# Reading a nanobody interface on the RNA polymerase omega subunit

The target is the DNA-directed RNA polymerase subunit omega from an Actinomycetota bacterium.

Target sequence: MSEKLEGIVSPSIDNLLNVVPSKYELVMVASKRARQINEYYSSLQDGSLFNNVGPLVDAYPEEKPLTIALKEIDQSKLQVTPAE

Starting nanobody, numbered sequentially along the chain: QVQLVETGGGLVQPGGSLRLSCAASGFNISEYSIGWARQVPGKGLEWVSYILDGGIVAYQDSVKGRFTISRDNAKSTVYLQMNSLKPEDTAVYYCATGFGFIGRRLAASSWGQGTQVTVSS

A model of the two together, with the target as the first chain:
């Protein structure tokens, strides 16, 4: 049994499912956050840091954005709302 | 001009409630992530809650279940409903954009002036 998603050191998928009810929802949330984190780092490089929220957990820019997103989900930082 | 203006702070008893407002001008807030951080006396700055994009919101562990963030795009305003307030929630609350950790240091780009929340019996 794998204790983590393929290509990701941690956290494990079993832990992540305690935060979101489905594997599909987990992928959607993680992908959206990874994109936002990547945009945040891009804005830092350009010096135009204004409109994005970067990592909400301890994180370094050399970590893959998807790994950071999964850490946020594992630490229960994120909540999905039904609609905006 | 781009501005973030916080209102709604005050003195409240433990167990009480407050609603903070952050009025944003100069930008379409529906296209940006906006949220709240607080400066706790003696503890430095910590993030509290953020509206991220795509129907995702974030809450710090110490406030989950008690605080609710929301946004009214027509009024360009973000709200933080604070219930079941505790003395530990005493802080200056800031509305902010462009927020995140770099390493273990919290970095931010734009802040409002802050609004004081004091929870004391």

Nobody has measured binding here: every structure and every effect described below is computed by a structure prediction model.

## The CDR2 strand and the CDR3 tip

Q: The starting design is the first running best. What does I51K do, given that I51 in CDR2 has no steady contact with the target?

A: Very little. The variant is predicted to leave the complex about as stable as before, so the running best stays. K51 finds no steady partner either. A side chain that touches nothing probably has little to lose, even when a greasy one becomes charged.

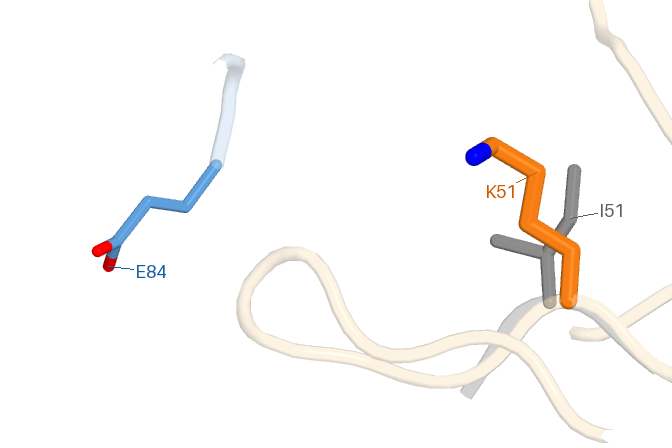
Close-up of I51K, with the old side chain gray, the new one orange and the target's residues blue; target E84 is drawn. Each close-up shows one of several predicted models, with close polar atoms joined by dashes; the text goes by what most predictions agree on, which may be fewer bonds.

Q: What if three changes arrive together: L52K and A58L in CDR2, and G100N in CDR3? L52 packs against target R33 and V53, while A58 and G100 make only light contact, A58 near target K77 and G100 near target Y40.

A: This variant is less likely to bind, by the model, and is set aside. The model settles on no clear pose, so the new contacts can't be read. One plausible factor is charge, since L52K brings a positive side chain towards the positive R33 of the target. The three changes are not separated, though.

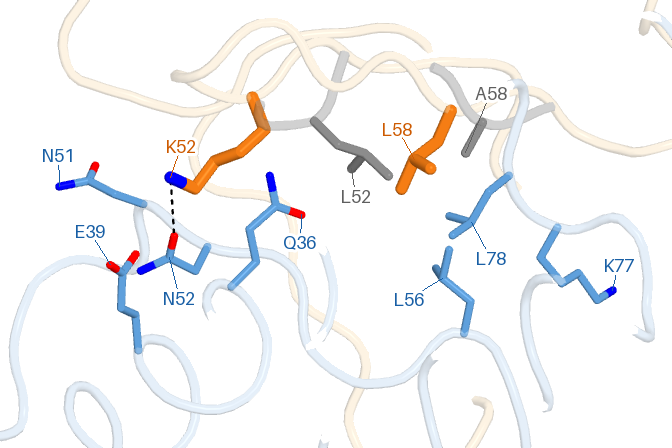
Close-up of L52K and A58L, with target Q36, E39, N51, N52, L56, K77 and L78 drawn.

Q: How does the running best take D53S, G100R and R104W? The backbone of D53 hydrogen-bonds to target Q36, G100 brushes target Y40, G54 and P55, and R104 forms a salt bridge with target D58.

A: The trio is predicted to destabilize the complex, and the running best is unchanged. Again the model gives no pose firm enough to show what replaces the old contacts. R104W does give up the positive charge that faced target D58, which may be part of the cost, but the blame can't be divided among the three.

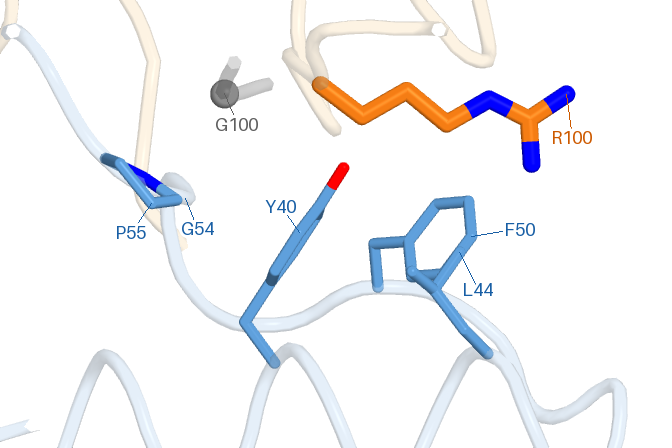
Close-up of G100R, with target Y40, L44, F50, G54 and P55 drawn.

Q: V57 in CDR2 pairs with target Q79 through backbone hydrogen bonds, and its side chain packs on target Q79 and T81. What does V57R do on its own?

A: By the model, the variant is about as likely to bind as before, and it isn't carried forward. The new side chain's position is uncertain. Because the pairing with target Q79 runs through the backbone, it may not depend much on which side chain sits here.

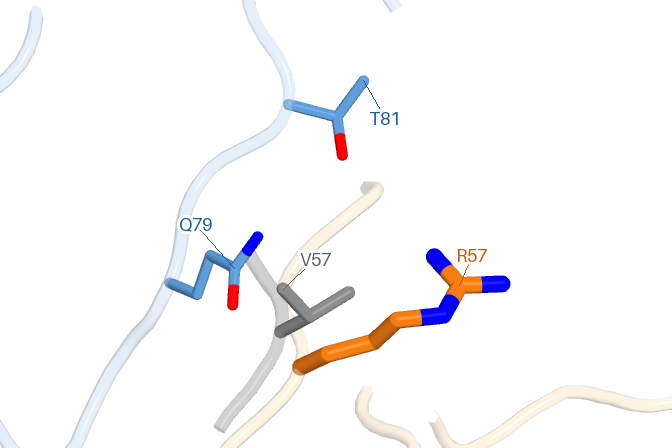
Close-up of V57R, with target Q79 and T81 drawn.

Q: What follows from A58E, G100I and F101Y together? A58 and G100 touch the target only lightly. F101 in CDR3 does more, pairing by backbone with target P55 and packing on target P55, L56, V57 and D58.

A: The complex is predicted to be destabilized, so the running best holds. No reliable pose emerges. G100I puts a bulky, branched side chain where there was none, and crowding is a reasonable suspicion, though the other two changes could matter as much.

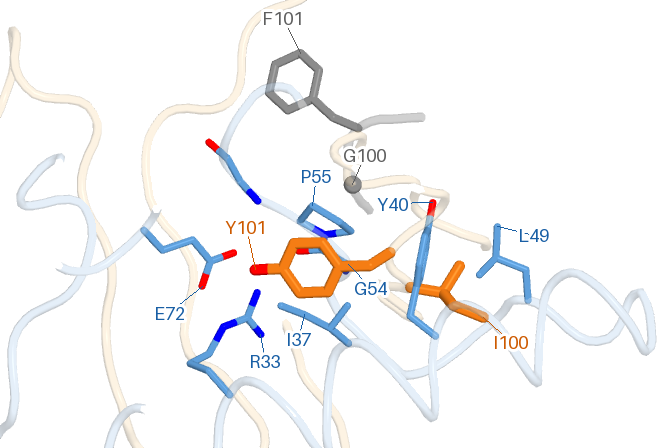
Close-up of F101Y and G100I, with the variant laid onto the earlier design's pose and target R33, I37, Y40, L49, G54, P55, L56 and E72 drawn.

## The CDR2 turn and the strand beside it

Q: G54 sits in CDR2, where its backbone hydrogen-bonds to target K32. What does the single change G54P do?

A: It is predicted to stabilize the complex, and P54 joins the running best. P54 itself only grazes target K32. The gains lie nearby: D53 forms a salt bridge with target K32, the backbone of L52 bonds to target Q36, and F99 packs on target V53. Some contacts of S33, W47 and D53 are lost in exchange. Proline is stiffer than glycine, so it may help hold this stretch in a useful shape.

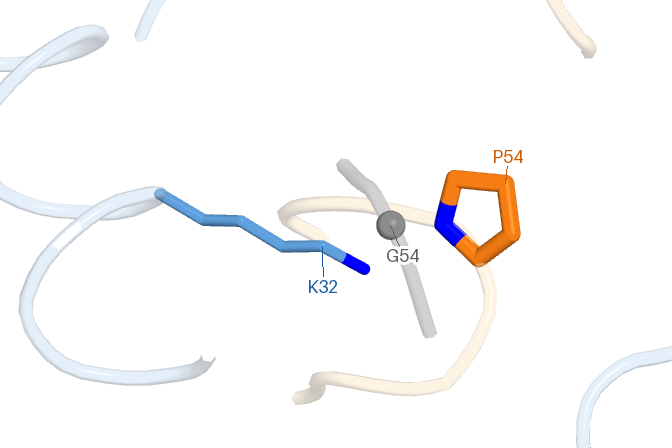
Close-up of G54P, with target K32 drawn.

Q: What if P54 goes back to glycine, as P54G, along with N28T in CDR1 and R104G in CDR3? P54 lightly touches target K32, and in the running best neither N28 nor R104 has a steady target contact.

A: The variant is less likely to bind, by the model, and P54 stays. G54 still grazes target K32, and G55 gains a backbone hydrogen bond to target T81. However, the D53 salt bridge with target K32 and the L52 backbone bond to target Q36 both disappear. Glycine's looseness may be behind this, although two other changes came with it.

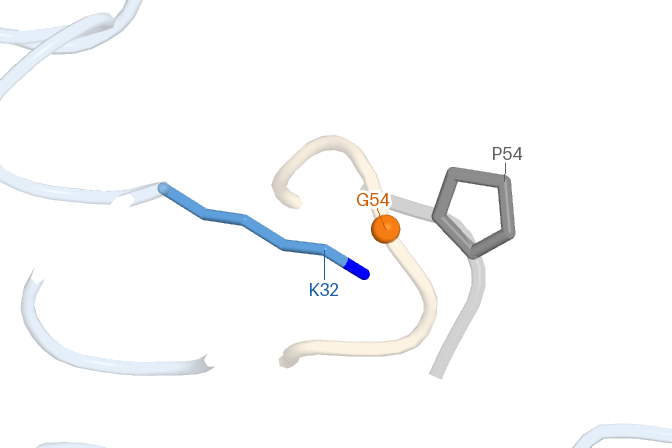
Close-up of P54G, with target K32 drawn.

Q: Next come G55R in CDR2 and F101P in CDR3. G55 pairs by backbone with target T81, and the backbone of F101 now bonds to target Y40. How does the pair fare?

A: It is predicted to stabilize the complex, and both changes are carried forward. R55 keeps the pairing with target T81, adds a salt bridge with target E25, and packs on target M28 and A83. P101 keeps its backbone bond and also packs on target Y40. The new pairing of opposite charges probably helps, but the two changes are not tested apart.

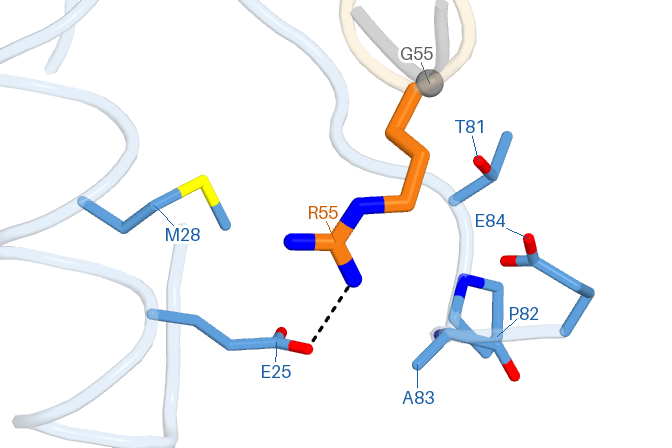
Close-up of G55R, with target E25, M28, T81, P82, A83 and E84 drawn.

Q: What happens when three neighbors in CDR2 change at once, as R55L, I56Y and V57M? R55 holds target E25, I56 packs on target V29, K32 and L78, and V57 pairs with target Q79.

A: The complex is predicted to be strongly destabilized, and the running best stays. L55 loses target E25 and M28. Y56 reaches target R33 and Q36 but no longer packs on target K32, and M57 keeps only its backbone pairing. Tyrosine is much larger than isoleucine and may fit poorly among these greasy neighbors, though the trio hides which change costs most.

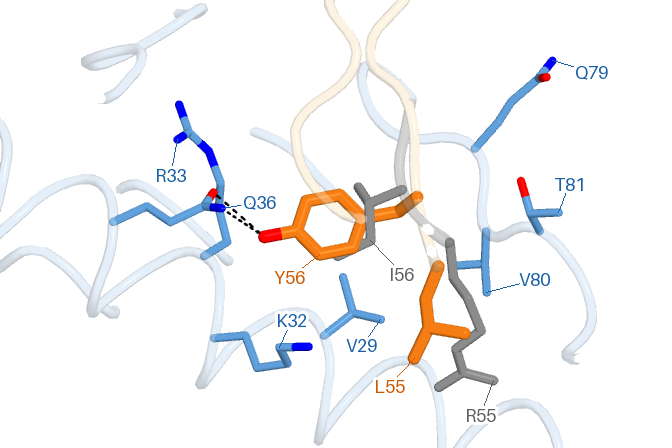
Close-up of R55L and I56Y, with target V29, K32, R33, Q36, Q79, V80 and T81 drawn.

## CDR2 against the helix, CDR3 against the loop

Q: R55L returns in new company, with F99V and A108L in CDR3. F99 pairs by backbone with target N52 and G54 and packs on target V53, and A108 lightly touches target F50. What now?

A: There is no clear change in predicted stability, so the running best is kept. L55 gives up the salt bridge but still bonds to target T81 through its backbone, and V99 keeps all the contacts of F99. Charged groups pay a price for leaving water, so the net worth of the salt bridge may be modest. The heavy loss in the previous variant then more likely involves I56Y or V57M.

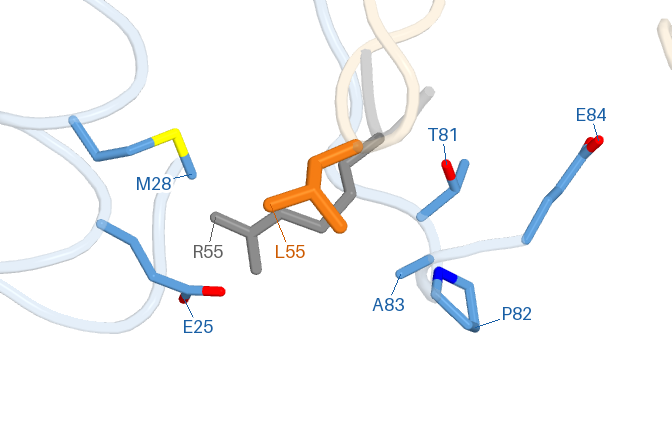
Close-up of R55L, with target E25, M28, T81, P82, A83 and E84 drawn.

Q: Does R55L behave differently beside Y32L in CDR1 and Y59Q in CDR2? Y32 packs on target N51, while Y59 pairs by backbone with target K77 and packs on target Q79.

A: Hardly. The model rates the variant about as likely to bind as the running best, which stays in place. L32 still packs on target N51, and Q59 keeps the backbone pairing but loses target Q79. L55 holds target T81 and A83 without target E25. The surviving backbone bonds may explain why so much side-chain change is tolerated.

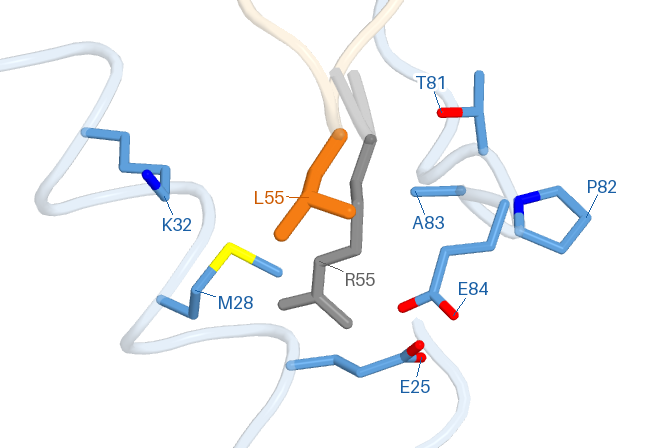
Close-up of R55L, with target E25, M28, K32, T81, P82, A83 and E84 drawn.

Q: What about R55Y with A58S in CDR2 and S109D in CDR3? R55 binds target E25 as before, A58 makes light contact, and S109 packs on target F50.

A: This variant is far less likely to bind, by the model, and is dropped. Y55 keeps target T81 and A83 but not E25 or M28. S58 gains a side-chain bond to the backbone of target K77, and D109 still packs on target F50. Meanwhile, W47 loses its packing on target L56 and K77. Tyrosine can't supply the positive charge that faced target E25, but that alone may not account for so large a drop.

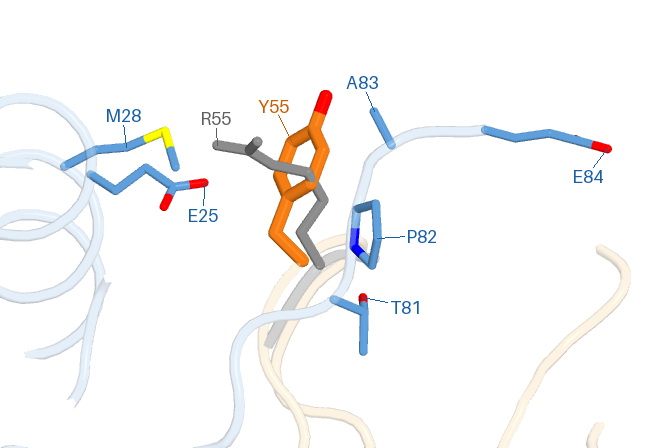
Close-up of R55Y, with target E25, M28, T81, P82, A83 and E84 drawn.

Q: How does the running best respond to L52I, G100M and S109W? L52 packs on target R33 and V53 and bonds by backbone to target Q36, the backbone of G100 bonds to target Y40, and S109 packs on target F50.

A: The complex is predicted to be strongly destabilized, and nothing is carried forward. I52 keeps only target R33, M100 makes loose contacts, and W109 finds no steady partner. Nearby, Y50 and F99 also lose contacts. Isoleucine is as greasy as leucine but branches differently, so shape may matter at 52. The bulkier residues at 100 and 109 are equally open to suspicion.

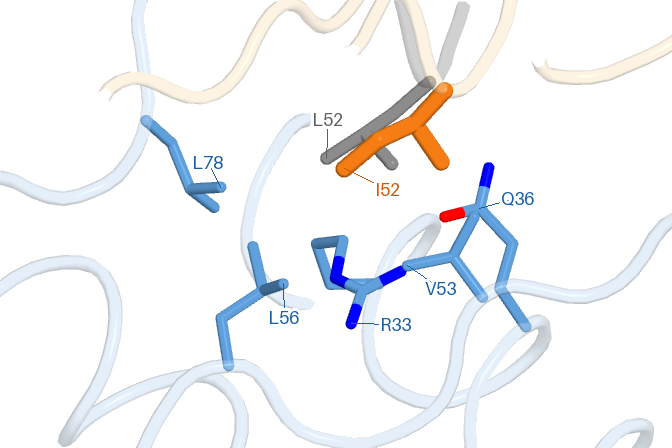
Close-up of L52I, with target R33, Q36, V53, L56 and L78 drawn.

Q: What do R55G, A58S and I102L do together? I102 in CDR3 packs on target L44 and F50, and the roles of R55 and A58 are unchanged.

A: They make binding much less likely, by the model, and the running best survives. G55 keeps only the backbone pairing with target T81. S58 again bonds to the backbone of target K77, but Y59 loses its pairing with that same residue, and L102 barely reaches target L44. Glycine has no side chain to meet target E25, M28 or A83, which may contribute.

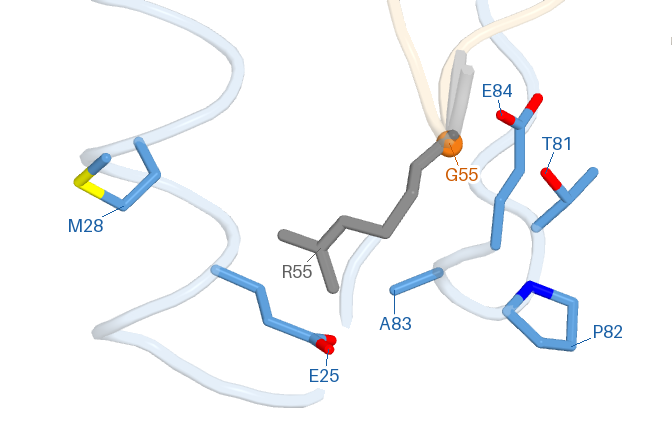
Close-up of R55G, with target E25, M28, T81, P82, A83 and E84 drawn.

## CDR1, the CDR2 turn and the CDR3 loop

Q: I102L appears again, now with S33P in CDR1 and L106V in CDR3. S33 lightly touches target N51 and V53, I102 packs on target L44 and F50, and L106 has no steady contact. What is the effect?

A: The trio is predicted to stabilize the complex, and all three changes enter the running best. P33 packs on target V53, while L102 loses its steady contacts and V106 has none. The backbone of P54 now bonds to target T81. Proline offers target V53 a greasier surface than serine does, a likely help, though the credit can't be assigned to one change.

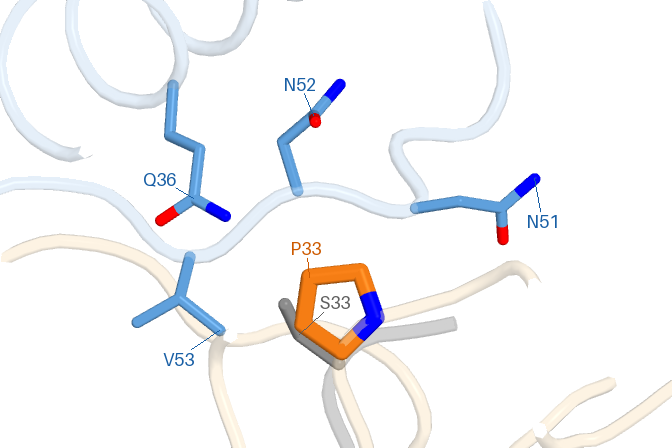
Close-up of S33P, with target Q36, N51, N52 and V53 drawn.

Q: P54 now has a backbone hydrogen bond to target T81. What does P54I do by itself?

A: It is predicted to destabilize the complex, so P54 remains. I54 only grazes target T81, and the hydrogen bond is gone. With no other change present, the loss belongs to this one. Isoleucine is greasy too but lacks proline's rigid ring, which fits the idea that stiffness matters here.

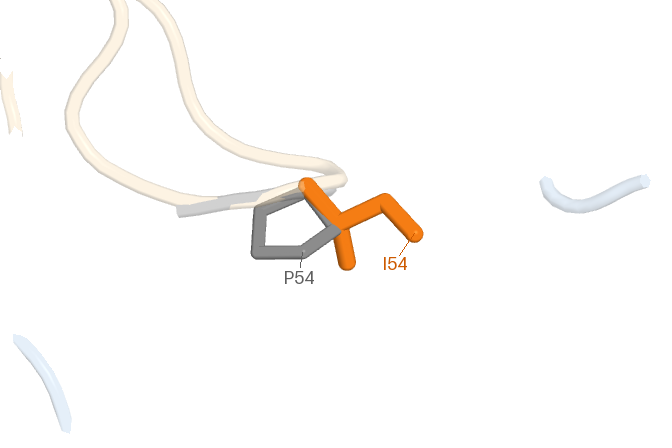
Close-up of P54I, where no target residue is close enough to be drawn.

Q: What do Y32Q in CDR1 and G100N and A108M in CDR3 bring as a set? Y32 packs on target N51, G100 just touches target Y40, and A108 has no steady contact.

A: The set is predicted to stabilize the complex, and it becomes part of the running best. Q32 still packs on target N51 and now hydrogen-bonds to it. N100 bonds to target Y40 and packs on target Y40 and L49, while M108 only skims target L49. Polar side chains at 32 and 100 can make bonds that packing alone can't, a likely reason, though the three changes are not separated.

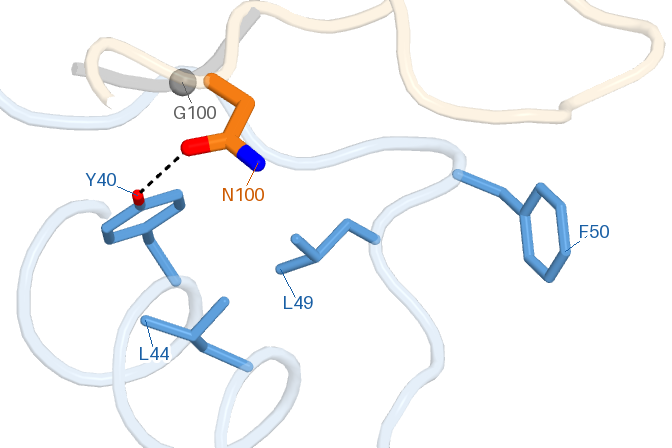
Close-up of G100N, with target Y40, L44, L49 and F50 drawn.

Q: Last, what do R55Y and V106G do? R55 now holds target E25 by a salt bridge, packs on target M28 and A83, and bonds to target T81 through both backbone and side chain. V106 touches nothing steadily.

A: The variant is less likely to bind, by the model, and the running best stands. Y55 keeps one backbone pairing with target T81 and its packing on target A83. The salt bridge and the side-chain bond are lost, which tyrosine's uncharged ring may be unable to replace. V106G could also contribute.

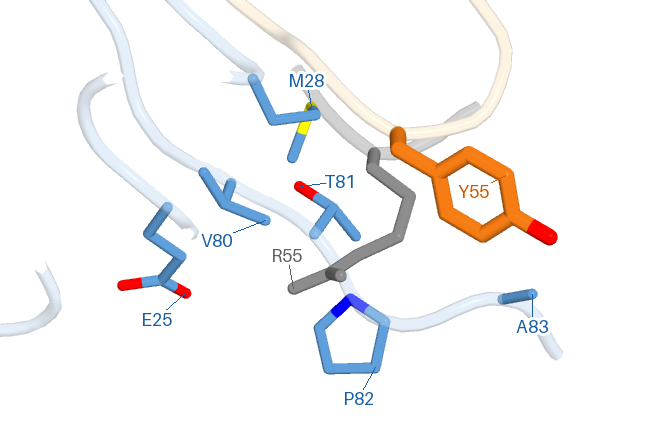
Close-up of R55Y, with target E25, M28, V80, T81, P82 and A83 drawn.

The overall best is therefore the design that carries Y32Q, S33P, G54P, G55R, G100N, F101P, I102L, L106V and A108M. Compared with the starting design, it is far more likely to bind, by the model.

Final design: QVQLVETGGGLVQPGGSLRLSCAASGFNISEQPIGWARQVPGKGLEWVSYILDPRIVAYQDSVKGRFTISRDNAKSTVYLQMNSLKPEDTAVYYCATGFNPLGRRVAMSSWGQGTQVTVSS

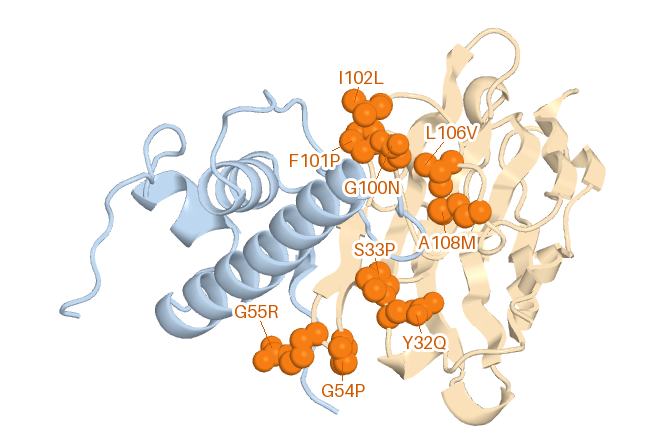
The whole final complex, with the target pale blue, the binder pale orange and the side chains that differ from the start shown as orange spheres.

## What this target wants from a binder

The predictions favor a CDR2 that lies along the target's 77 to 81 strand and reaches its helix. Binder V57 and Y59 pair there by backbone, and their side chains seem partly negotiable: V57R and a group containing Y59Q change little. Position 54 gives the clearest lesson. Proline helps alone and isoleucine hurts alone, so a stiff residue is favored.

At 55, arginine suits target E25 and arrives in a winning pair. Leucine is tolerated in two of three groups, while tyrosine and glycine appear only in losing ones. Binder D53 offers a negative charge to target K32, and D61 does the same for target K77. Greasy side chains at 52 and 56 suit the mixed surface around target V29, R33, V53 and L78; lysine or isoleucine at 52 and tyrosine at 56 are best avoided, though each was seen only in company.

Against the target's 49 to 55 loop, the favored pattern is a polar residue at 32, proline at 33, and an aromatic or greasy residue at 99. Asparagine at 100 helps in the final setting but sits in a losing group earlier, so its value may depend on its surroundings. Arginine, isoleucine and methionine at 100 appear only in losing groups, as does every replacement of the small A58. Those are cautions, not proofs.